# Reading a nanobody interface, mutation by mutation

The target is an Lrp/AsnC family transcriptional regulator from the Stenosarchaea group.

Target sequence: MTVAYVLCVVSSGTEKETLDKLSQYDGVTDSFIVYGEYDIVLKIEVDSTDELRKFMTDVVRNIPAIERTTTLITI

Starting nanobody, numbered sequentially along the chain as shown rather than by an antibody scheme: EVQLVESGGGLVQAGGSLGLSCSASGLTFSDYSMGWYRQAPGKQREFVARIKRSGNIIYADTVKGRFTISRDNAKNTVYLQMNSLKPEDTAVYYCSSNFGFGPFYWGQGTLVTVSS

Structure prediction before any mutation:
Amino acid sequence: MTVAYVLCVVSSGTEKETLDKLSQYDGVTDSFIVYGEYDIVLKIEVDSTDELRKFMTDVVRNIPAIERTTTLITI
Amino acid sequence: EVQLVESGGGLVQAGGSLGLSCSASGLTFSDYSMGWYRQAPGKQREFVARIKRSGNIIYADTVKGRFTISRDNAKNTVYLQMNSLKPEDTAVYYCSSNFGFGPFYWGQGTLVTVSS
Repeated sequence: MTVAYVLCVVSSGTEKETLDKLSQYDGVTDSFIVYGEYDIVLKIEVDSTDELRKFMTDVVRNIPAIERTTTLITI
Repeated sequence: EVQLVESGGGLVQAGGSLGLSCSASGLTFSDYSMGWYRQAPGKQREFVARIKRSGNIIYADTVKGRFTISRDNAKNTVYLQMNSLKPEDTAVYYCSSNFGFGPFYWGQGTLVTVSS
């Protein structure tokens, strides 16, 4: 079990729609629209690094509103 | 093989109530987030409610305060209690399951018709 936080910058005006799409996944355990350099903060829980890779390739890549992400993996 | 089977759909008058259930097999139910989606004729499938494996619950704004999702892990079953039903709630309701960032699994759907 690995906990990571993914910080997202999204296209202006897409914050609610993007959060709604991301929150539907079981792997997203919490999500927030925030003020600052980033627009969305996700808490994710994965059993393996393969699941984190799957999030980046199968979820994030398929949401074009997401312009960039930064991932913080807890230890 | 994962199978999700919905039941409880039917015809109900506006203002009435209806309870849906979804039995799951072929999965370790307690590990999965379970949810309900709906699709009206000529419209895209839309999210209704989700109950995550943690017990955390999410509702679409259009159903908040009227619908209640719950789960019974001992019976491998997720429920949707629908109250104060409106004609615009008429749709085929689909049960869904998801684990991690894997695929969503879907049931065959159960029709709910709300008459005025």

Everything below is computed, not measured: a structure prediction model supplies the poses, and its interface score, not an assay, decides whether a variant counts as better or worse.

## D31N and R53Y

This variant changes two binder residues, D31 in CDR1 to N and R53 in CDR2 to Y. Computed binding goes down sharply, so the parent sequence stays as it is. In the parent, R53 packs against the target's loop residue D26 and forms a salt bridge with it, while D31 makes only slight contact with D26. The model finds no reliable placement for either new side chain. Tyrosine has no positive charge to offer D26, which probably contributes, but the two mutations are not separated.

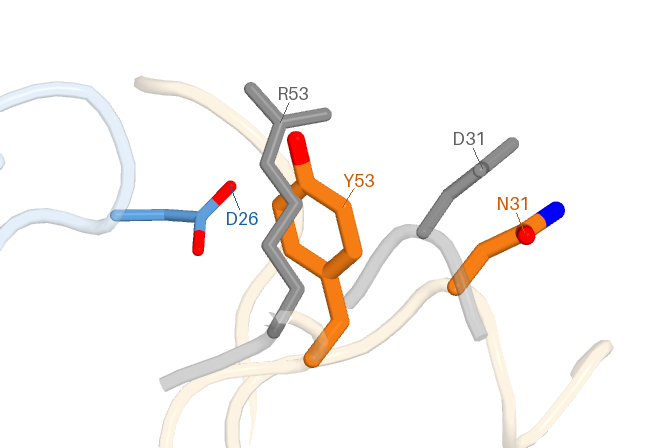
Close-up of R53Y and D31N near target residue D26, with the old side chains in gray, the new ones in orange and the target in blue. In every panel, a dashed line is a polar contact in that particular model; the text goes by what most predictions agree on, which may be fewer bonds.

## F101Y

Here F101, in CDR3, becomes tyrosine, which adds a single hydroxyl group. The mutation is expected to hurt badly, and F101 is kept. F101 reaches into a largely greasy pocket on the target, packing on Y25, G27, V28, I44, V46, F55 and V59. Y101 has no dependable modelled position there. A likely reason is that the added polar group is poorly suited to such greasy surroundings.

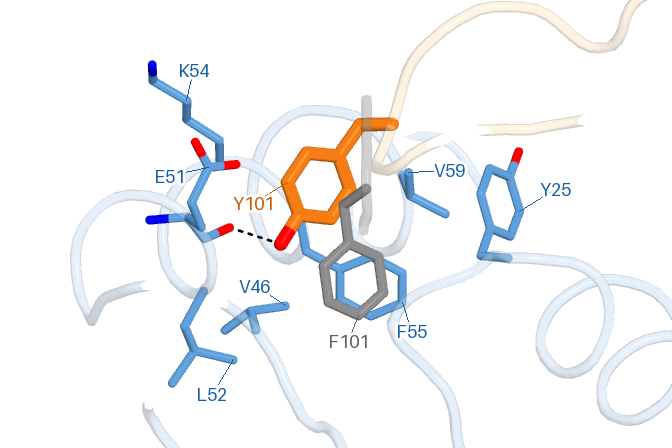
Close-up of F101Y with target residues Y25, V46, E51, L52, K54, F55 and V59.

## N98R and G100Y

Two CDR3 residues change together: N98 to arginine and G100 to tyrosine. The result is a large drop in computed binding, and neither mutation is carried forward. In the parent, the N98 side chain hydrogen-bonds to the backbone of the target's D26. G100 works through its own backbone, which hydrogen-bonds to the backbones of D26 and G27 and to the D26 side chain. Neither replacement is placed with confidence. Both are much bulkier than what they replace, so crowding is a reasonable suspicion, though the pair cannot show which one matters more.

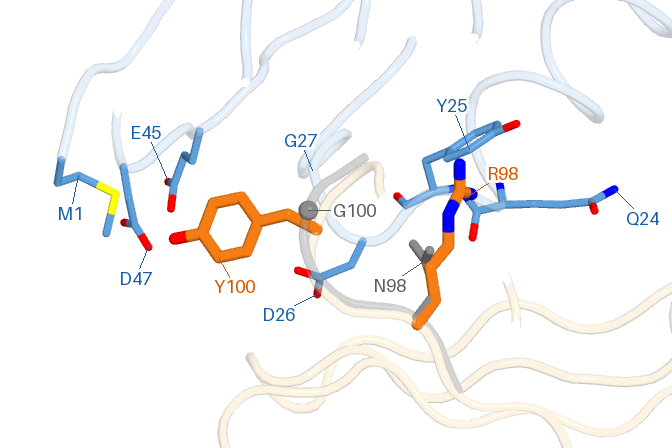
Close-up of G100Y and N98R, with the variant laid onto the parent's pose, and target residues M1, Q24, Y25, D26, G27, E45 and D47.

## R50H

In this variant R50, in CDR2, becomes histidine. Computed binding is essentially unchanged, and the parent sequence keeps R50. The contacts fit that result: both side chains hydrogen-bond to the backbone of the target's Q24 and pack on Q24. Elsewhere, the binder's F47 now packs on Q24, I58 packs on S23 and D61 forms a salt bridge with K16, while F101 loses its contact with V59. Histidine, like arginine, can hydrogen-bond, which may be why the swap is tolerated.

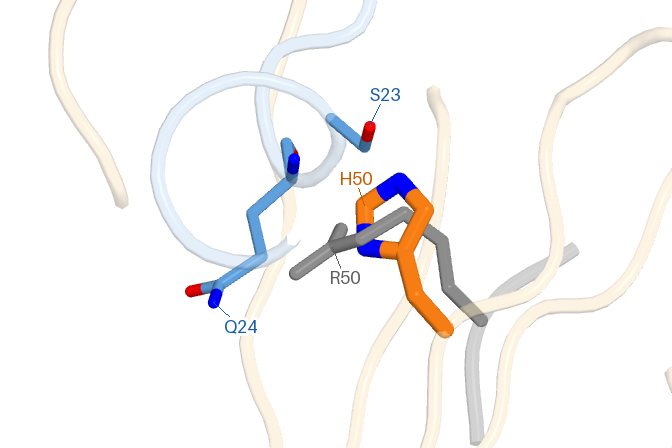
Close-up of R50H with target residues S23 and Q24.

## F101W

F101 now becomes tryptophan, a larger aromatic residue. This is expected to hurt, and the parent sequence again keeps F101. Phenylalanine's packing across the pocket, from Y25 and G27 to F55 and V59, is not replaced by any trustworthy pose for W101. Tryptophan is greasy enough, so its extra size is the more plausible problem.

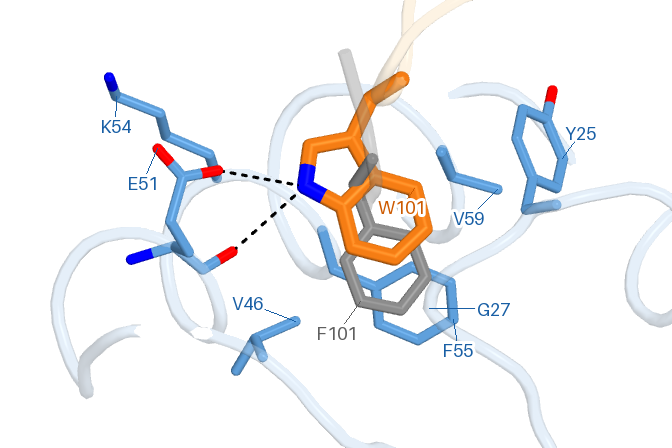
Close-up of F101W with target residues Y25, G27, V46, E51, K54, F55 and V59.

## G100N

This variant gives G100 a side chain by changing it to asparagine. Computed binding goes up, and N100 joins the parent sequence. The backbone hydrogen bonds to D26 and G27 survive, and the new side chain packs on the target's V46, in a strand, and E51, in a helix. Next to it, the binder's F99 now packs on D47. Asparagine is compact and polar, which probably helps it fit beside an acidic residue without disturbing the backbone contacts.

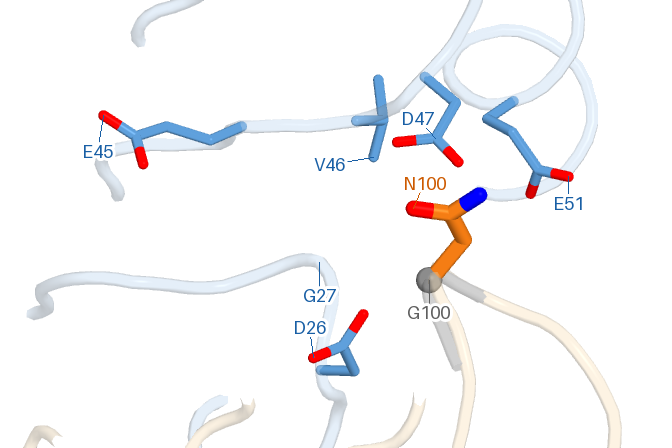
Close-up of G100N with target residues D26, G27, E45, V46, D47 and E51.

## F99Y and F101Y

Both phenylalanines flanking N100 become tyrosine in this variant. Predicted binding falls a long way, so both stay as F. In the parent, F99 packs on the target's D47, while F101 fills its pocket and also hydrogen-bonds through its backbone to E51. Neither tyrosine has a well-defined modelled position. The F101Y half repeats a change that is already costly alone in the earlier parent, so it may account for much of the loss; the effect of F99Y remains unknown.

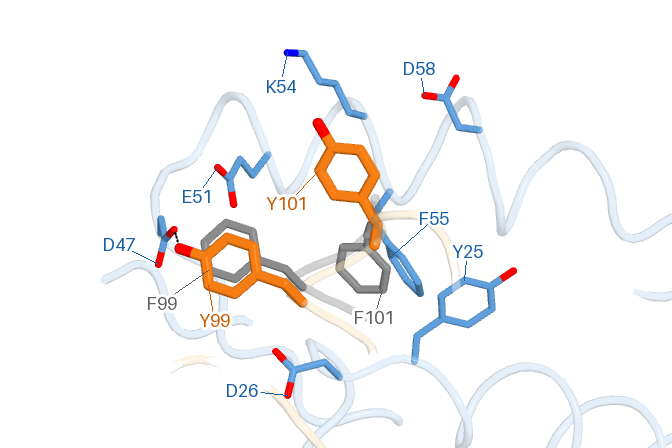
Close-up of F101Y and F99Y with target residues Y25, D26, D47, E51, K54, F55 and D58.

## G102M

G102, just after F101 in CDR3, becomes methionine. The mutation is expected to hurt, and G102 is retained. This glycine makes only slight contact with the target's Y25 and E51, so lost contacts do not explain the result, and M102 cannot be placed reliably. Glycine is the one residue without a side chain, and this spot may simply have little tolerance for one.

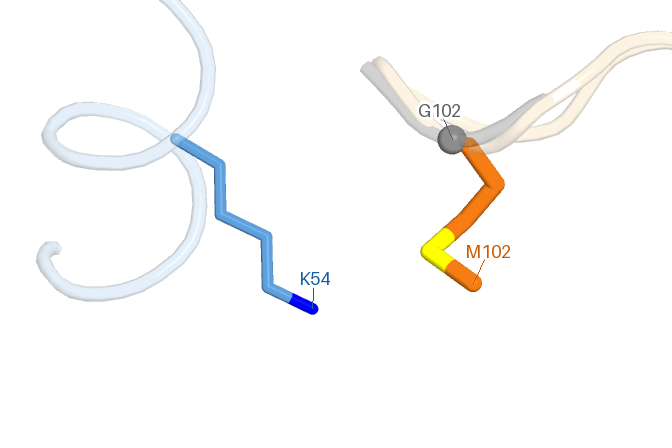
Close-up of G102M with target residue K54.

## F101T

In this variant F101 becomes threonine, which is smaller and partly polar. Computed binding goes down, and F101 remains. The parent's phenylalanine touches seven target residues, among them V28, I44, V46 and F55; for T101 the model offers no pose worth trusting. Threonine is probably too small and too polar to fill the same greasy space.

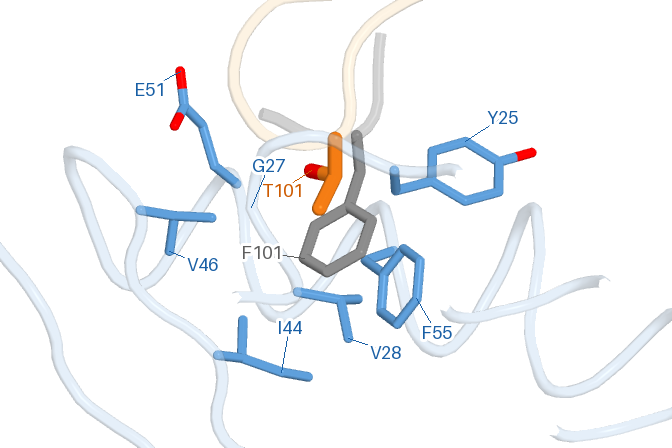
Close-up of F101T with target residues Y25, G27, V28, I44, V46, E51 and F55.

## F104L

F104, toward the end of CDR3, changes to leucine. The predicted effect is a severe loss, and the parent sequence keeps F104. This phenylalanine packs on the target's Q24 and Y25, and L104 has no settled position against them. Leucine is still greasy, so what is missing is more likely the broad aromatic ring.

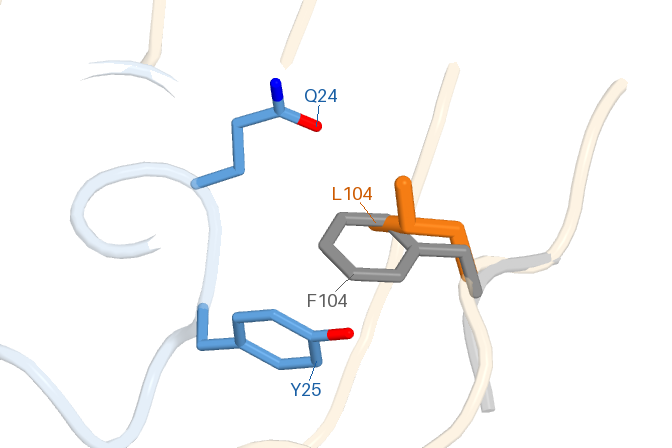
Close-up of F104L, with the variant laid onto the parent's pose, and target residues Q24 and Y25.

## K52H

Here K52, in CDR2, becomes histidine. Computed binding improves, and H52 is carried forward alongside N100. The lysine side chain hydrogen-bonds to the backbones of the target's Y25 and V28. H52 instead hydrogen-bonds to both the backbone and the side chain of D26, and packs on D26 and T29. Nearby, the binder's F47 packs on Q24, R50 hydrogen-bonds to the backbone of Y25, and D61 pairs with K16 in a salt bridge. Histidine's ring can both hydrogen-bond and pack, which plausibly suits this loop.

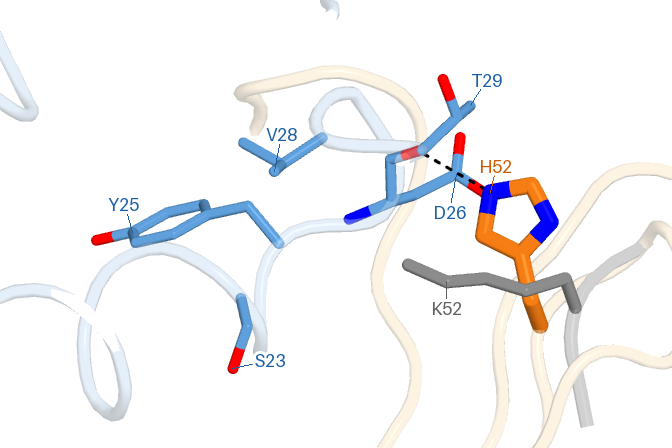
Close-up of K52H with target residues S23, Y25, D26, V28 and T29.

## R50H beside H52

The R50H mutation returns, now in a parent sequence that carries H52 and N100. Once more computed binding barely moves, and R50 stays. This time the contacts do change: R50's side-chain hydrogen bonds to the backbones of S23 and Y25 give way to H50 packing on Q24. The binder's N100 gains a hydrogen bond to the D26 side chain, while F104 loses its packing on Q24. These gains and losses may roughly cancel.

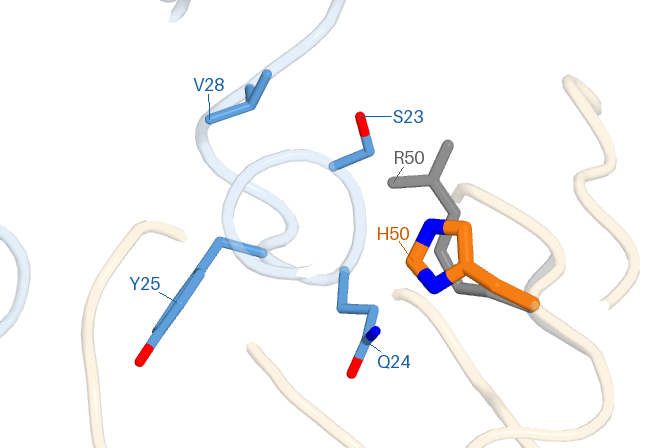
Close-up of R50H with target residues S23, Q24, Y25 and V28.

## F99I and N100L

Two neighbors in CDR3 change, F99 to isoleucine and N100 to leucine. Together they are expected to hurt severely, and both are dropped. In the parent, F99 packs on the target's D47, and N100 packs on V46, D47 and E51 while its backbone hydrogen-bonds to D26 and G27. The model is unsure where either new side chain goes. Leucine is close to asparagine in size but not polar, a poor match for acidic D47 and E51, though F99I may share the blame.

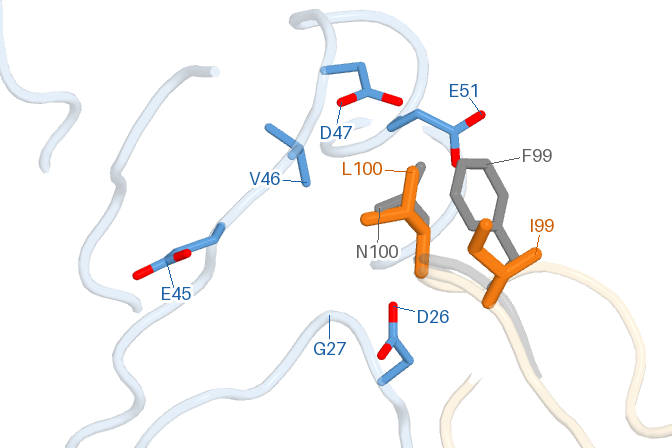
Close-up of N100L and F99I with target residues D26, G27, E45, V46, D47 and E51.

## I58A

I58, in CDR2, is cut back to alanine. The prediction shows no meaningful change, and I58 remains. Its packing on the target's S23 disappears, A58 makes no lasting contact of its own, and the salt bridge between the binder's D61 and the target's K16 is lost too. A greasy side chain probably gains little from a small polar residue such as S23, so losing that contact costs little.

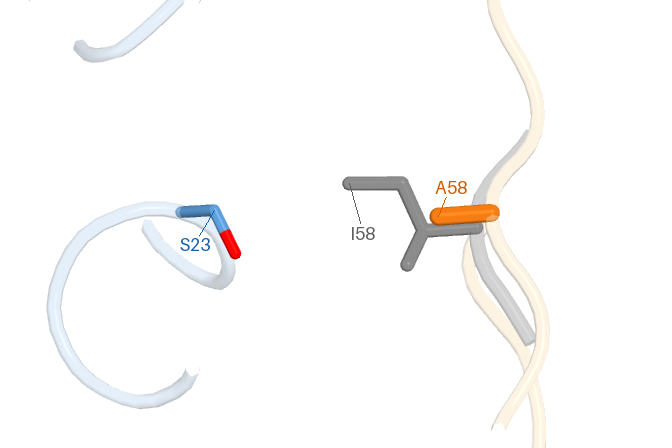
Close-up of I58A with target residue S23.

## G102S

G102 now becomes serine, among the smallest side chains available. Computed binding drops steeply, and the glycine is kept. As before, G102 only grazes Y25 and E51, and S102 is not confidently positioned. Because this small residue fares even worse than methionine, bulk alone is not the explanation. The contacts do not reveal the cause, but both results fit a position that favors having no side chain.

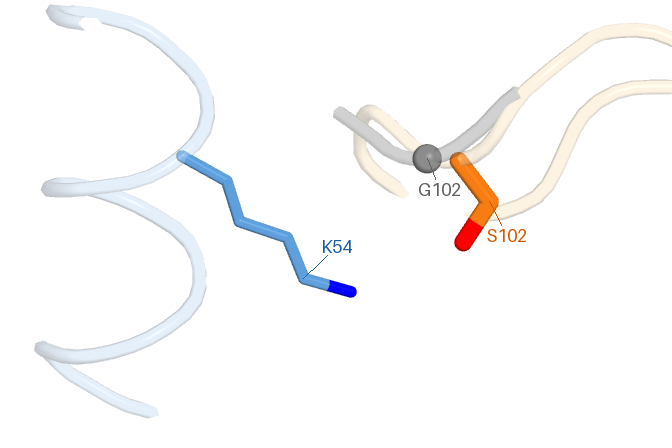
Close-up of G102S with target residue K54.

## N100Y and F101E

This variant pairs N100Y with F101E in CDR3. The predicted loss is large, and the parent sequence is unchanged. It gives up N100's packing on V46, D47 and E51 as well as F101's hold on the greasy pocket, and neither new residue has a credible pose. A negative charge is a poor match for that pocket and for nearby E51, so F101E is a likely contributor, but the share due to N100Y cannot be isolated.

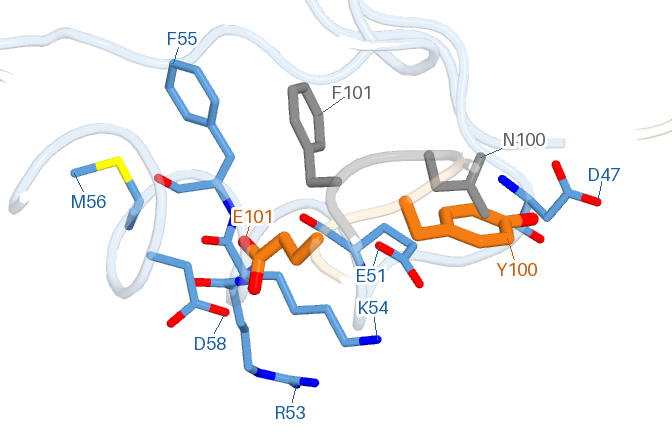
Close-up of F101E and N100Y, with the variant laid onto the parent's pose, and target residues D47, E51, R53, K54, F55, M56 and D58.

## D31S and F99K

D31 in CDR1 becomes serine while F99 in CDR3 becomes lysine. Computed binding goes up, and both mutations enter the parent sequence. The direct contacts are modest: S31 still only brushes D26, and K99 trades F99's packing on D47 for light contact with D26 and D47. The N100 side chain, meanwhile, gains a hydrogen bond to D47. Both changes make the binder less negative near two acidic target residues, which may be favorable, though the gain belongs to the pair.

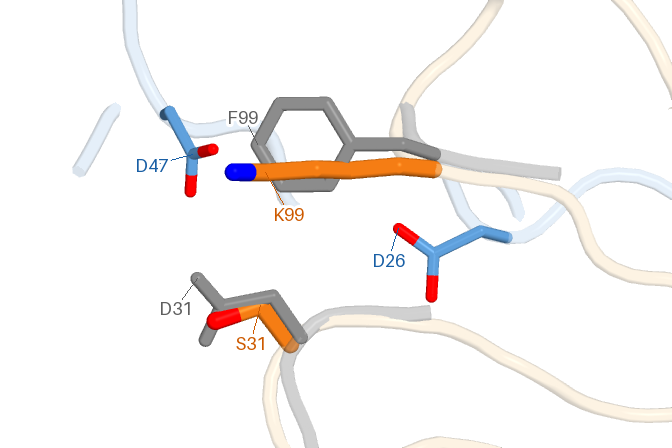
Close-up of F99K and D31S with target residues D26 and D47.

## S33K and N100F

The last variant changes S33 in CDR1 to lysine and N100 to phenylalanine. It is expected to hurt badly, so neither mutation is kept. S33 hydrogen-bonds to the target's D26 and packs on it; N100 hydrogen-bonds to both the backbone and the side chain of D47, besides its backbone bonds to D26 and G27. No convincing placement emerges for K33 or F100. Both are bulkier than the residues they replace, so crowding may be involved, with the blame undivided.

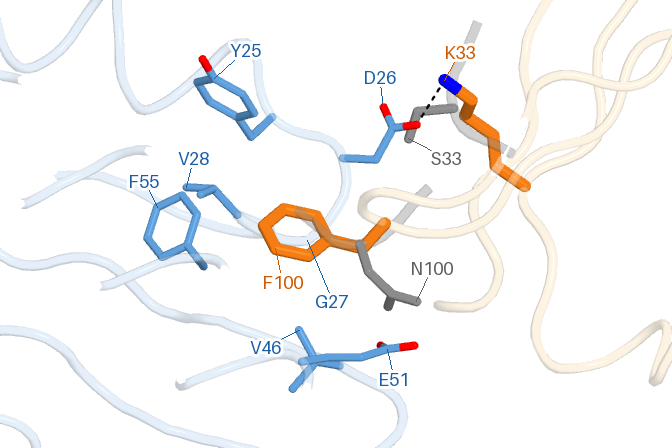
Close-up of N100F and S33K with target residues Y25, D26, G27, V28, V46, E51 and F55.

## The best design

The best design carries D31S, K52H, F99K and G100N, and its computed binding is far better than the starting sequence's.

Final binder sequence: EVQLVESGGGLVQAGGSLGLSCSASGLTFSSYSMGWYRQAPGKQREFVARIHRSGNIIYADTVKGRFTISRDNAKNTVYLQMNSLKPEDTAVYYCSSNKNFGPFYWGQGTLVTVSS

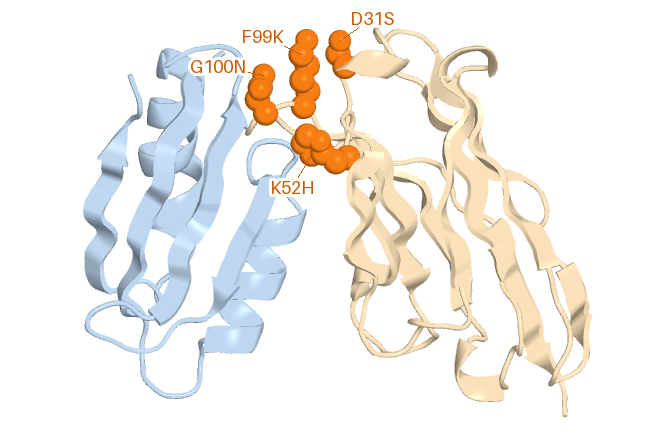
The whole final complex, with the target in pale blue, the binder in pale orange and the side chains that differ from the start as orange spheres.

## What this target wants from a binder

The predictions favor a phenylalanine at position 101 above all. Its pocket, lined by Y25, G27, V28, I44, V46, F55 and V59, calls for an aromatic side chain that is greasy but no larger: tyrosine, tryptophan and threonine each lose computed binding alone, and glutamate fares badly in a pair. F104 also appears to need its aromatic ring against Q24 and Y25.

Around the acidic loop residue D26, the predictions favor small polar or positively charged partners. S33, H52 and N98 hydrogen-bond there, and R53 forms salt bridges with D26 and D47. Only position 52 is tested alone, where histidine outperforms lysine; the cases against changing S33, R53 and N98 rest on paired mutations.

At position 100, asparagine is favored over glycine, keeping the backbone bonds to D26 and G27 while reaching D47 and E51. Leucine, tyrosine and phenylalanine all accompany large predicted losses, but always with a second mutation. Less negative charge at positions 31 and 99 looks helpful as a pair.

G102 is best left alone, even though it hardly touches the target. Positions 50 and 58 are more forgiving: histidine for R50 and alanine for I58 leave computed binding about level.